# Shaping a minibinder for a Brachyspira DUF4325 protein

The target is a DUF4325 domain-containing protein from Brachyspira, possibly a single domain of it.

Target sequence: MKLVKKYIVLYKDFSPSPFGRYRTDSDVSGEVFREDCLIPSLNKYDKITINLDKLDGIGPSFWDEAFAGLIIHKNYTLDEINKKIQFECSDDKFLIKYIKSFMEKASNLVKK

Starting binder, 64 residues: RRRRGRGGRRRRRRRREEEFEEELANMNRNLKKQLKRSGPYSPDTIFMYEVLLKKLQEYLAFLQ

Co-folded model of the target and the binder:
């Protein structure tokens, strides 16, 4: 059975301080979030909203592995991600654009 | 319908320049934090250099 919508507050529901790229880097790494939280939610729900408030100084490896990793490792297209995932962030004007830049780079790489 | 004169285009271009500058400043602050955390040669620090360089190239292209 597939549900309609899920709301994830990254700070509260995953970690107040996500860190690292791979499982071997930390239990709250980009790989951990992608594989253990994001993919199960994408399989179970039609649309996911991810709130990014309160996160400060999170390294690019986390964002890249978590979200661009969907394209590189899990065969998602950027169009599918844009349809299924909506980001919210009220306290960092540039964070959503920053995350999307990693996905755009990944999308361009897999196309050629 | 809002009217856009020559002053409106100059203000939008100036606003875009300010946004680029603000974004670059934000990226620089984050880079300084990363340098203190991990030093200049960690994979994340090197990745941040690459991202910053790309943003600078975009800004230079915009200015032309």
């Amino acid at each position: 059975m597939k549900l309609v919508k899920k709301y994830i507050v990254l700070y509260k529901d995953f970690s107040p301080s996500p860190f690292g790229r791979y499982r071997t880097d930390s239990d709250v790494s980009g790989e951990v979030f992608r594989e253990d939280c994001l993919i199960p939610s994408l399989n179970k729900y039609d649309k996911i909203t991810i709130n990014l408030d309160k996160l400060d100084g999170i390294g690019p490896s986390f964002w890249d592995e978590a979200f661009a990793g969907l394209i590189i490792h899990k065969n998602y297209t950027l169009d599918e991600i844009n349809k299924k995932i909506q980001f919210e962030c009220s306290d960092d004007k540039f964070l959503i654009k920053y995350i999307k830049s990693f996905m755009e780079k990944a999308s361009n790489l897999v196309k050629k | 319908r809002r009217r856009r004169g020559r002053g409106g285009r100059r203000r939008r271009r100036r606003r875009r320049e300010e946004e680029f500058e603000e974004e670059l400043a934000n990226m620089n602050r984050n880079l300084k934090k990363q340098l203190k955390r991990s030093g200049p040669y960690s994979p994340d620090t090197i990745f941040m250099y690459e991202v910053l360089l790309k943003k600078l190239q975009e800004y230079l292209a915009f200015l032309q």

The target's site combines loop residues (Ser17, Phe19, Asp56 to Gly59, Asp92 and Lys93) with helical ones (Pro60, Ser61, Phe94, Lys97, Tyr98 and Phe102). The binder meets it with two helices.

All structures here are computed, and every binding outcome is inferred from them rather than measured. Each design is made from, and compared with, the best so far, called the incumbent. Replacements are always in the binder.

## The target's helices

What happens with Glu23Asp in helix 1, plus Asp44Glu and Val51Lys in helix 2?

Prediction: computed binding goes down. In the incumbent, Glu23 forms a salt bridge with target Lys97, Asp44 hydrogen-bonds to target Ser61, and Val51 rests against target Tyr98 and Phe102. The new design cannot be placed reliably. Altered reach in either acid, or a charge beside aromatic rings, could be responsible.

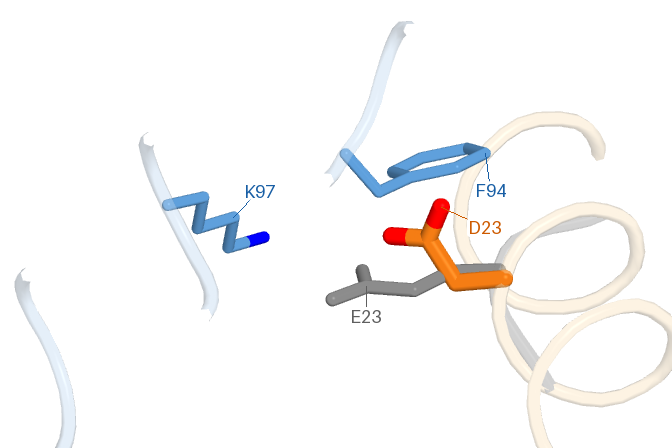
Glu23Asp overlaid on the incumbent's pose, with the old side chain gray, the new one orange, and target Phe94 and Lys97 blue. Throughout, dashed lines are the polar contacts of just the one model drawn; the text counts only contacts that most of the models share.

How does Asn26Asp in helix 1 fare with Phe47Glu and Glu58Lys in helix 2?

Prediction: this design is expected to bind more weakly. Binder Asn26 originally touches target Phe94, binder Phe47 covers target Pro60, Ser61, Asp64 and Phe102, and binder Glu58 has no consistent partner. With no dependable pose, the effects of the charge changes cannot be separated.

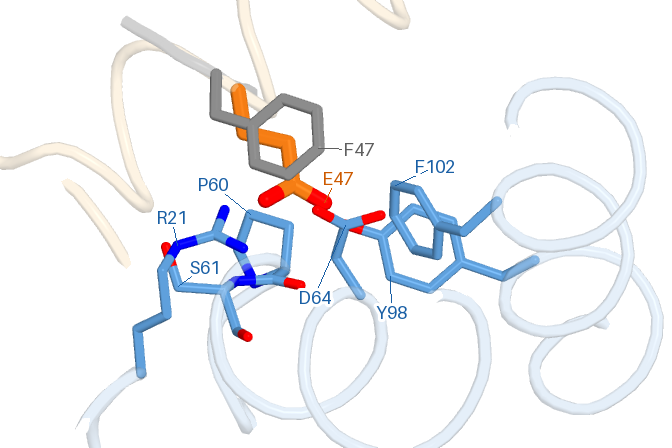
Phe47Glu overlaid on the incumbent's pose near target Pro60, Ser61, Asp64 and Phe102.

What about Glu23Met alone?

Prediction: the replacement is expected to reduce affinity. Binder Glu23 lies against target Phe94 while pairing with target Lys97. Methionine offers nonpolar surface but no charge, so the salt bridge probably matters, although the new arrangement is uncertain.

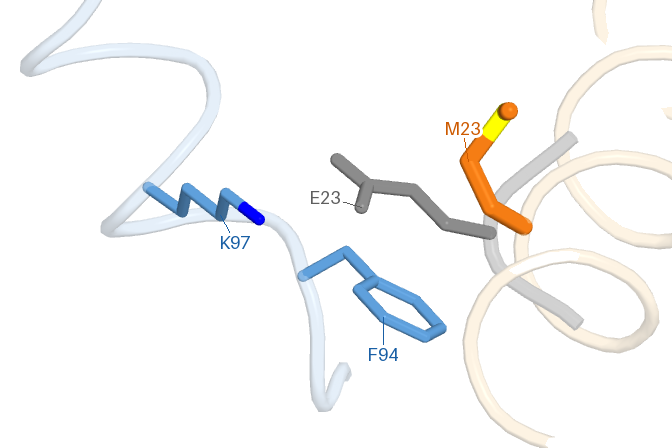
Glu23Met overlaid on the incumbent's pose beside target Phe94 and Lys97.

And Glu22Lys, next door in helix 1?

Prediction: computed binding falls. Binder Glu22 forms a salt bridge with target Lys93 and touches target Phe94. No convincing pose emerges for the new design, plausibly because lysine turns that attraction into repulsion.

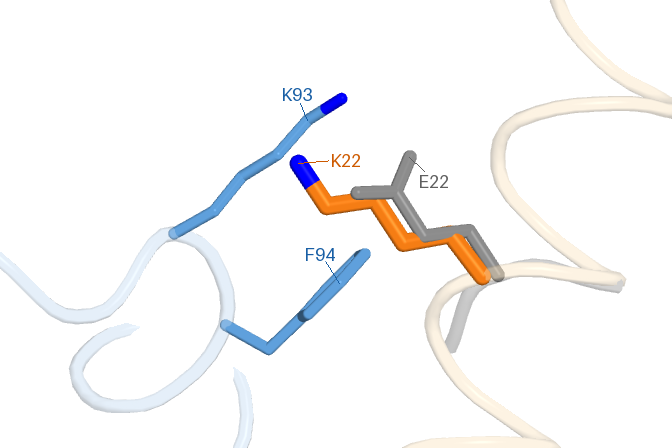
Glu22Lys overlaid on the incumbent's pose beside target Lys93 and Phe94.

## The loops facing helix 1

What does Gln34Phe, farther along helix 1, do?

Prediction: computed binding goes up, and this design becomes the incumbent. Glutamine has no lasting contact here, whereas phenylalanine settles against target Phe19 and Gly59. An aromatic neighbour and a glycine's exposed backbone likely suit a flat ring. Elsewhere, binder Asn26 gains a hydrogen bond to target Asp92, binder Asn30 bonds to the backbone of target Gly57, and binder Lys33 now leans on target Asp56.

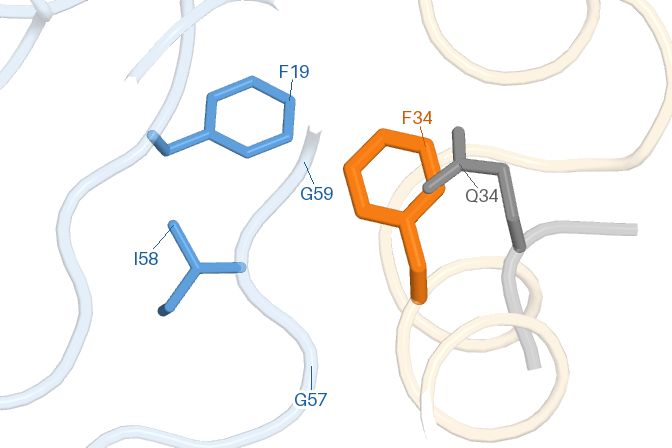
Gln34Phe with target Phe19, Gly57, Ile58 and Gly59.

What follows from pairing Asn26Asp with Met27Leu in helix 1?

Prediction: modelled binding is reduced. The incumbent's Asn26 hydrogen-bonds to target Asp92, while its Met27 only grazes target Tyr98. Placing an acid opposite an acid is a reasonable suspect, but the pose is unreliable and leucine may contribute.

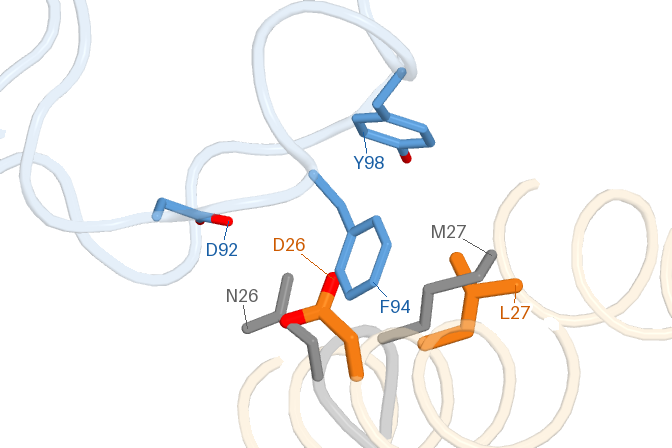
Asn26Asp and Met27Leu with target Asp92, Phe94 and Tyr98.

How does Arg37Lys in helix 1 compare?

Prediction: it is expected to weaken binding. Arginine lies against target Phe19 and hydrogen-bonds to target Ser17 and the backbone of Ser17 and Pro18. Lysine instead bonds to the backbone of target Asp56, and binder Asn30 loses its bond to target Gly57. Since the charge is unchanged, arginine's broad, hydrogen-donating guanidinium group seems to be what counts.

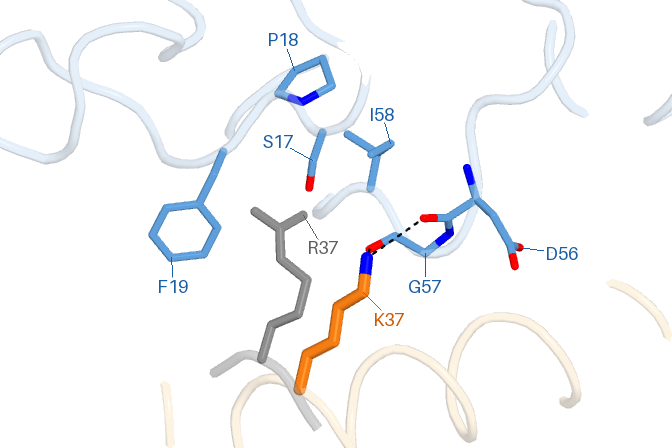
Arg37Lys with target Ser17, Pro18, Phe19, Asp56 and Gly57.

What if Asn26Asp comes by itself?

Prediction: computed binding drops. Binder Asn26 touches target Phe94, and its amide can donate a hydrogen bond to target Asp92. Charged aspartate cannot, and would be expected to repel that partner. Its placement is uncertain, but this replacement is enough to do harm without Met27Leu.

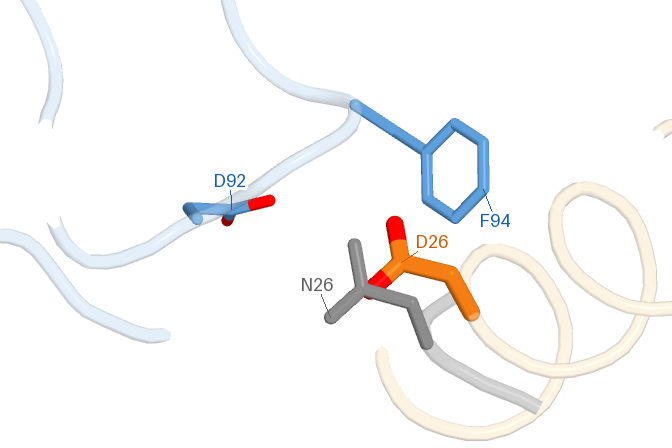
Asn26Asp with target Asp92 and Phe94.

## Around target Phe94 and Pro60

Where do Glu19Tyr and Glu23Gln in helix 1, with Asp44Leu in helix 2, lead?

Prediction: modelled binding is greatly reduced. Binder Glu19 merely brushes target Phe94, but binder Glu23 pairs with target Lys97, and binder Asp44 bonds to both the backbone and side chain of target Ser61. Glutamine lacks the charge and leucine the polar group for those roles. Either loss might explain why no trustworthy pose appears.

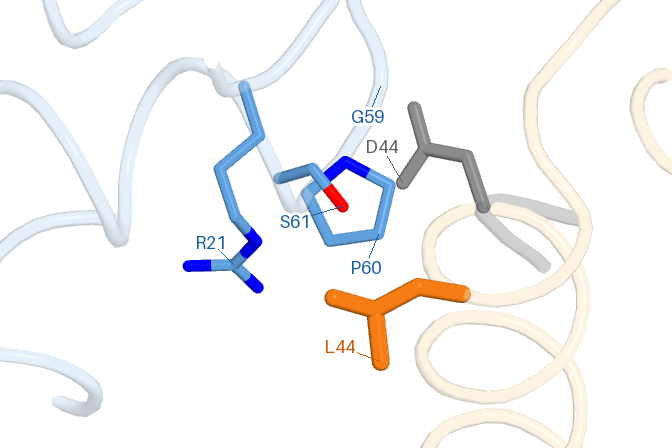
Asp44Leu overlaid on the incumbent's pose near target Gly59, Pro60 and Ser61.

What of Glu23Ser with Phe47Leu, one in each helix?

Prediction: the pair is expected to lower affinity. Serine cannot keep the salt bridge to target Lys97, and leucine offers less surface than phenylalanine to the patch around target Pro60 and Phe102. The new contacts are unresolved, though Glu23Met suggests that the missing charge could suffice.

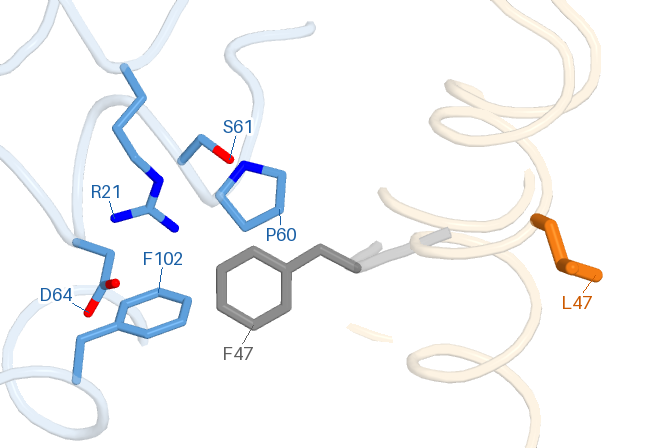
Phe47Leu overlaid on the incumbent's pose near target Pro60, Ser61, Asp64 and Phe102.

## The target's aspartates

What comes of Lys33Ala in helix 1 with Ser42Asp in the binder's loop?

Prediction: this design is expected to bind much more tightly, and it becomes the incumbent. Alanine still touches target Asp56 but gives up lysine's salt bridge, while neither residue at binder position 42 holds a steady contact. Binder Asn26 shifts its packing from target Phe94 to Asp92, and binder Phe47 leaves target Ser61 and Asp64. These contacts do not explain the gain. Alanine's preference for helices might help, but neither replacement can be credited alone.

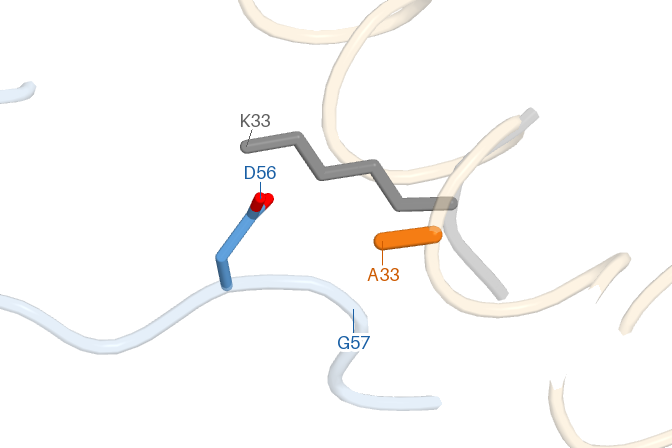
Lys33Ala with target Asp56 and Gly57.

How does Asn26Asp behave in this new setting?

Prediction: computed binding goes down sharply. The hydrogen bond to target Asp92 disappears, and the new aspartate, though touching target Phe94, sits close to Asp92's negative charge. This supports the inference that the position needs a hydrogen-bond donor.

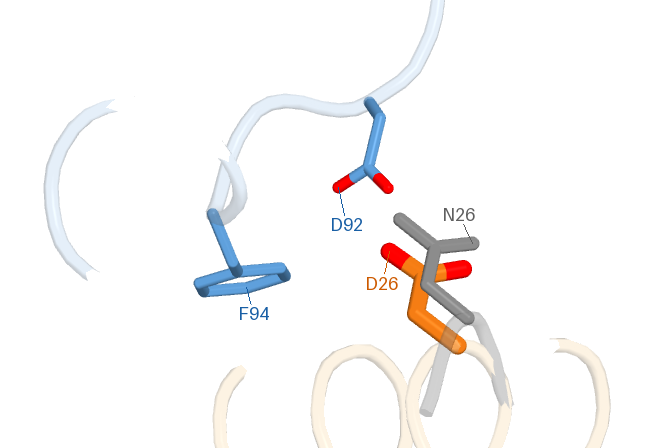
Asn26Asp beside target Asp92 and Phe94.

## From target Asp56 to Phe102

What happens when Arg29Lys in helix 1 accompanies Phe47Glu in helix 2?

Prediction: the combination is expected to be severely damaging. The incumbent's Arg29 makes only glancing contact with target Asp56, and its Phe47 rests on target Pro60 and Phe102. The new design has no reliable placement, and the old contacts do not reveal which replacement is responsible.

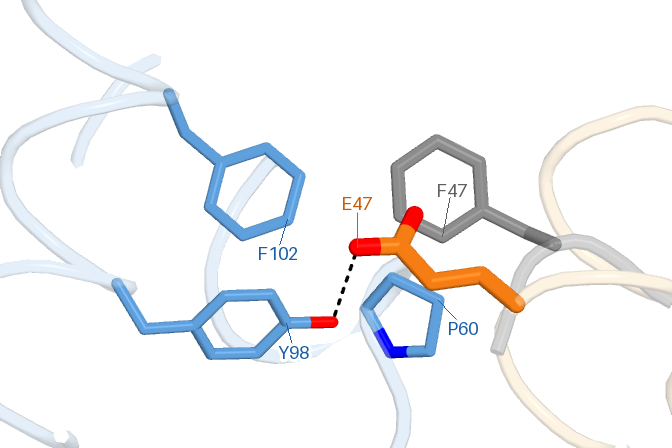
Phe47Glu with target Pro60, Tyr98 and Phe102.

And Ile46Leu, Phe47Glu and Val51Thr, all in helix 2?

Prediction: modelled binding is improved, and all three are carried forward. Binder position 46 has no steady contact before or after. Binder Glu47 keeps target Pro60 but loses Phe102, and binder Thr51 just reaches target Tyr98, where the incumbent's valine has no consistent partner. Binder Arg37 gains a bond to the backbone of target Asp56, releasing target Phe19 and the Ser17 and Pro18 backbone.

The cause of the gain is unclear. Phe47Glu also appears in designs that fare worse, which shows the risk of judging a replacement by its group.

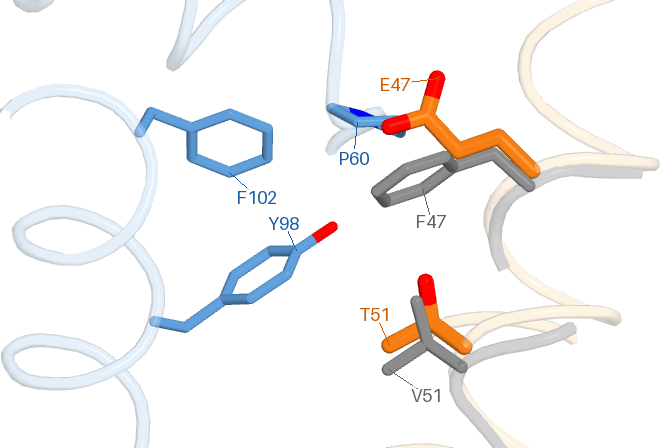
Phe47Glu and Val51Thr with target Pro60, Tyr98 and Phe102.

## The target's backbone and charged loop residues

What is the effect of Asn30Ala in helix 1 with Asp44Glu in helix 2?

Prediction: computed binding falls steeply. Binder Asn30 hydrogen-bonds to the backbone of target Gly57 and Ile58, which alanine's side chain cannot do. Binder Asp44 fits against target Gly59, Pro60 and Ser61, where glutamate may be too long. Without a credible pose, both explanations remain tentative.

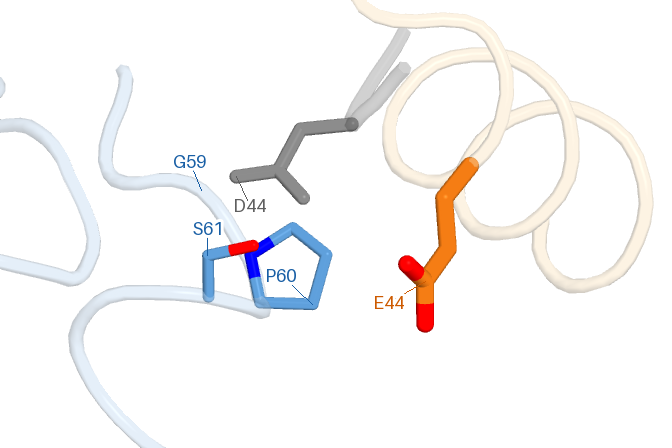
Asp44Glu overlaid on the incumbent's pose near target Gly59, Pro60 and Ser61.

How do Glu22Asp, Asn26Asp and Arg37Lys fare together in helix 1?

Prediction: they are expected to reduce affinity greatly. In the incumbent, these positions respectively engage target Lys93, Asp92, and Ser17 along with the Asp56 and Gly57 backbone. The new pose is uncertain. Asn26Asp and Arg37Lys are each unfavorable alone in earlier designs, and a shorter acid may reach target Lys93 less well.

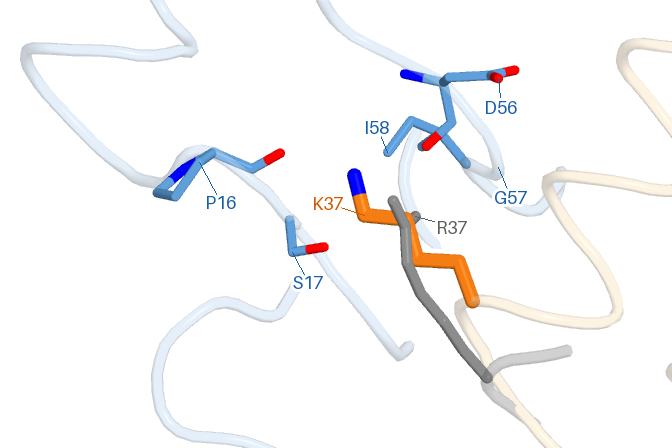
Arg37Lys overlaid on the incumbent's pose near target Ser17, Asp56 and Gly57.

## The whole interface

The best design carries Lys33Ala, Gln34Phe, Ser42Asp, Ile46Leu, Phe47Glu and Val51Thr. It is predicted to bind far more tightly than the starting binder, through a confidently modelled interface.

Final sequence: RRRRGRGGRRRRRRRREEEFEEELANMNRNLKAFLKRSGPYDPDTLEMYETLLKKLQEYLAFLQ

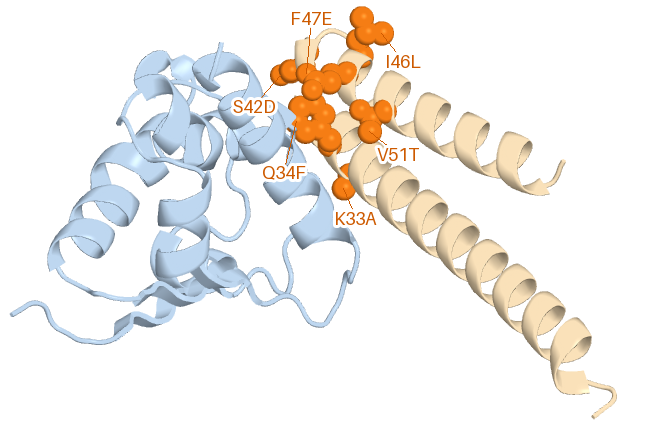
The final complex, with the target pale blue, the binder pale orange, and side chains that differ from the start as orange spheres.

What, then, does this target want? On binder helix 1, the predictions favor glutamates at 22 and 23, opposite target Lys93 and Lys97, and a neutral amide at 26, opposite target Asp92. They also favor an aromatic ring at 34, against target Phe19 and the nearby glycines, and arginine at 37 for hydrogen bonds to the target's loops. Single replacements support each of these choices.

Contacts and grouped replacements suggest keeping binder Asn30 for the backbone of target Gly57 and Ile58, and the short acid Asp44 for target Ser61. In the final model, binder Arg29 pairs with target Asp56, and binder Met48 gives target Pro60 a nonpolar partner. Alongside their companion replacements, binder position 33 can be small and 47 need not be aromatic.

The predictions argue against placing like charges opposite target Asp92 or Lys93, removing the binder's charge at 23, and treating lysine as a stand-in for binder Arg37.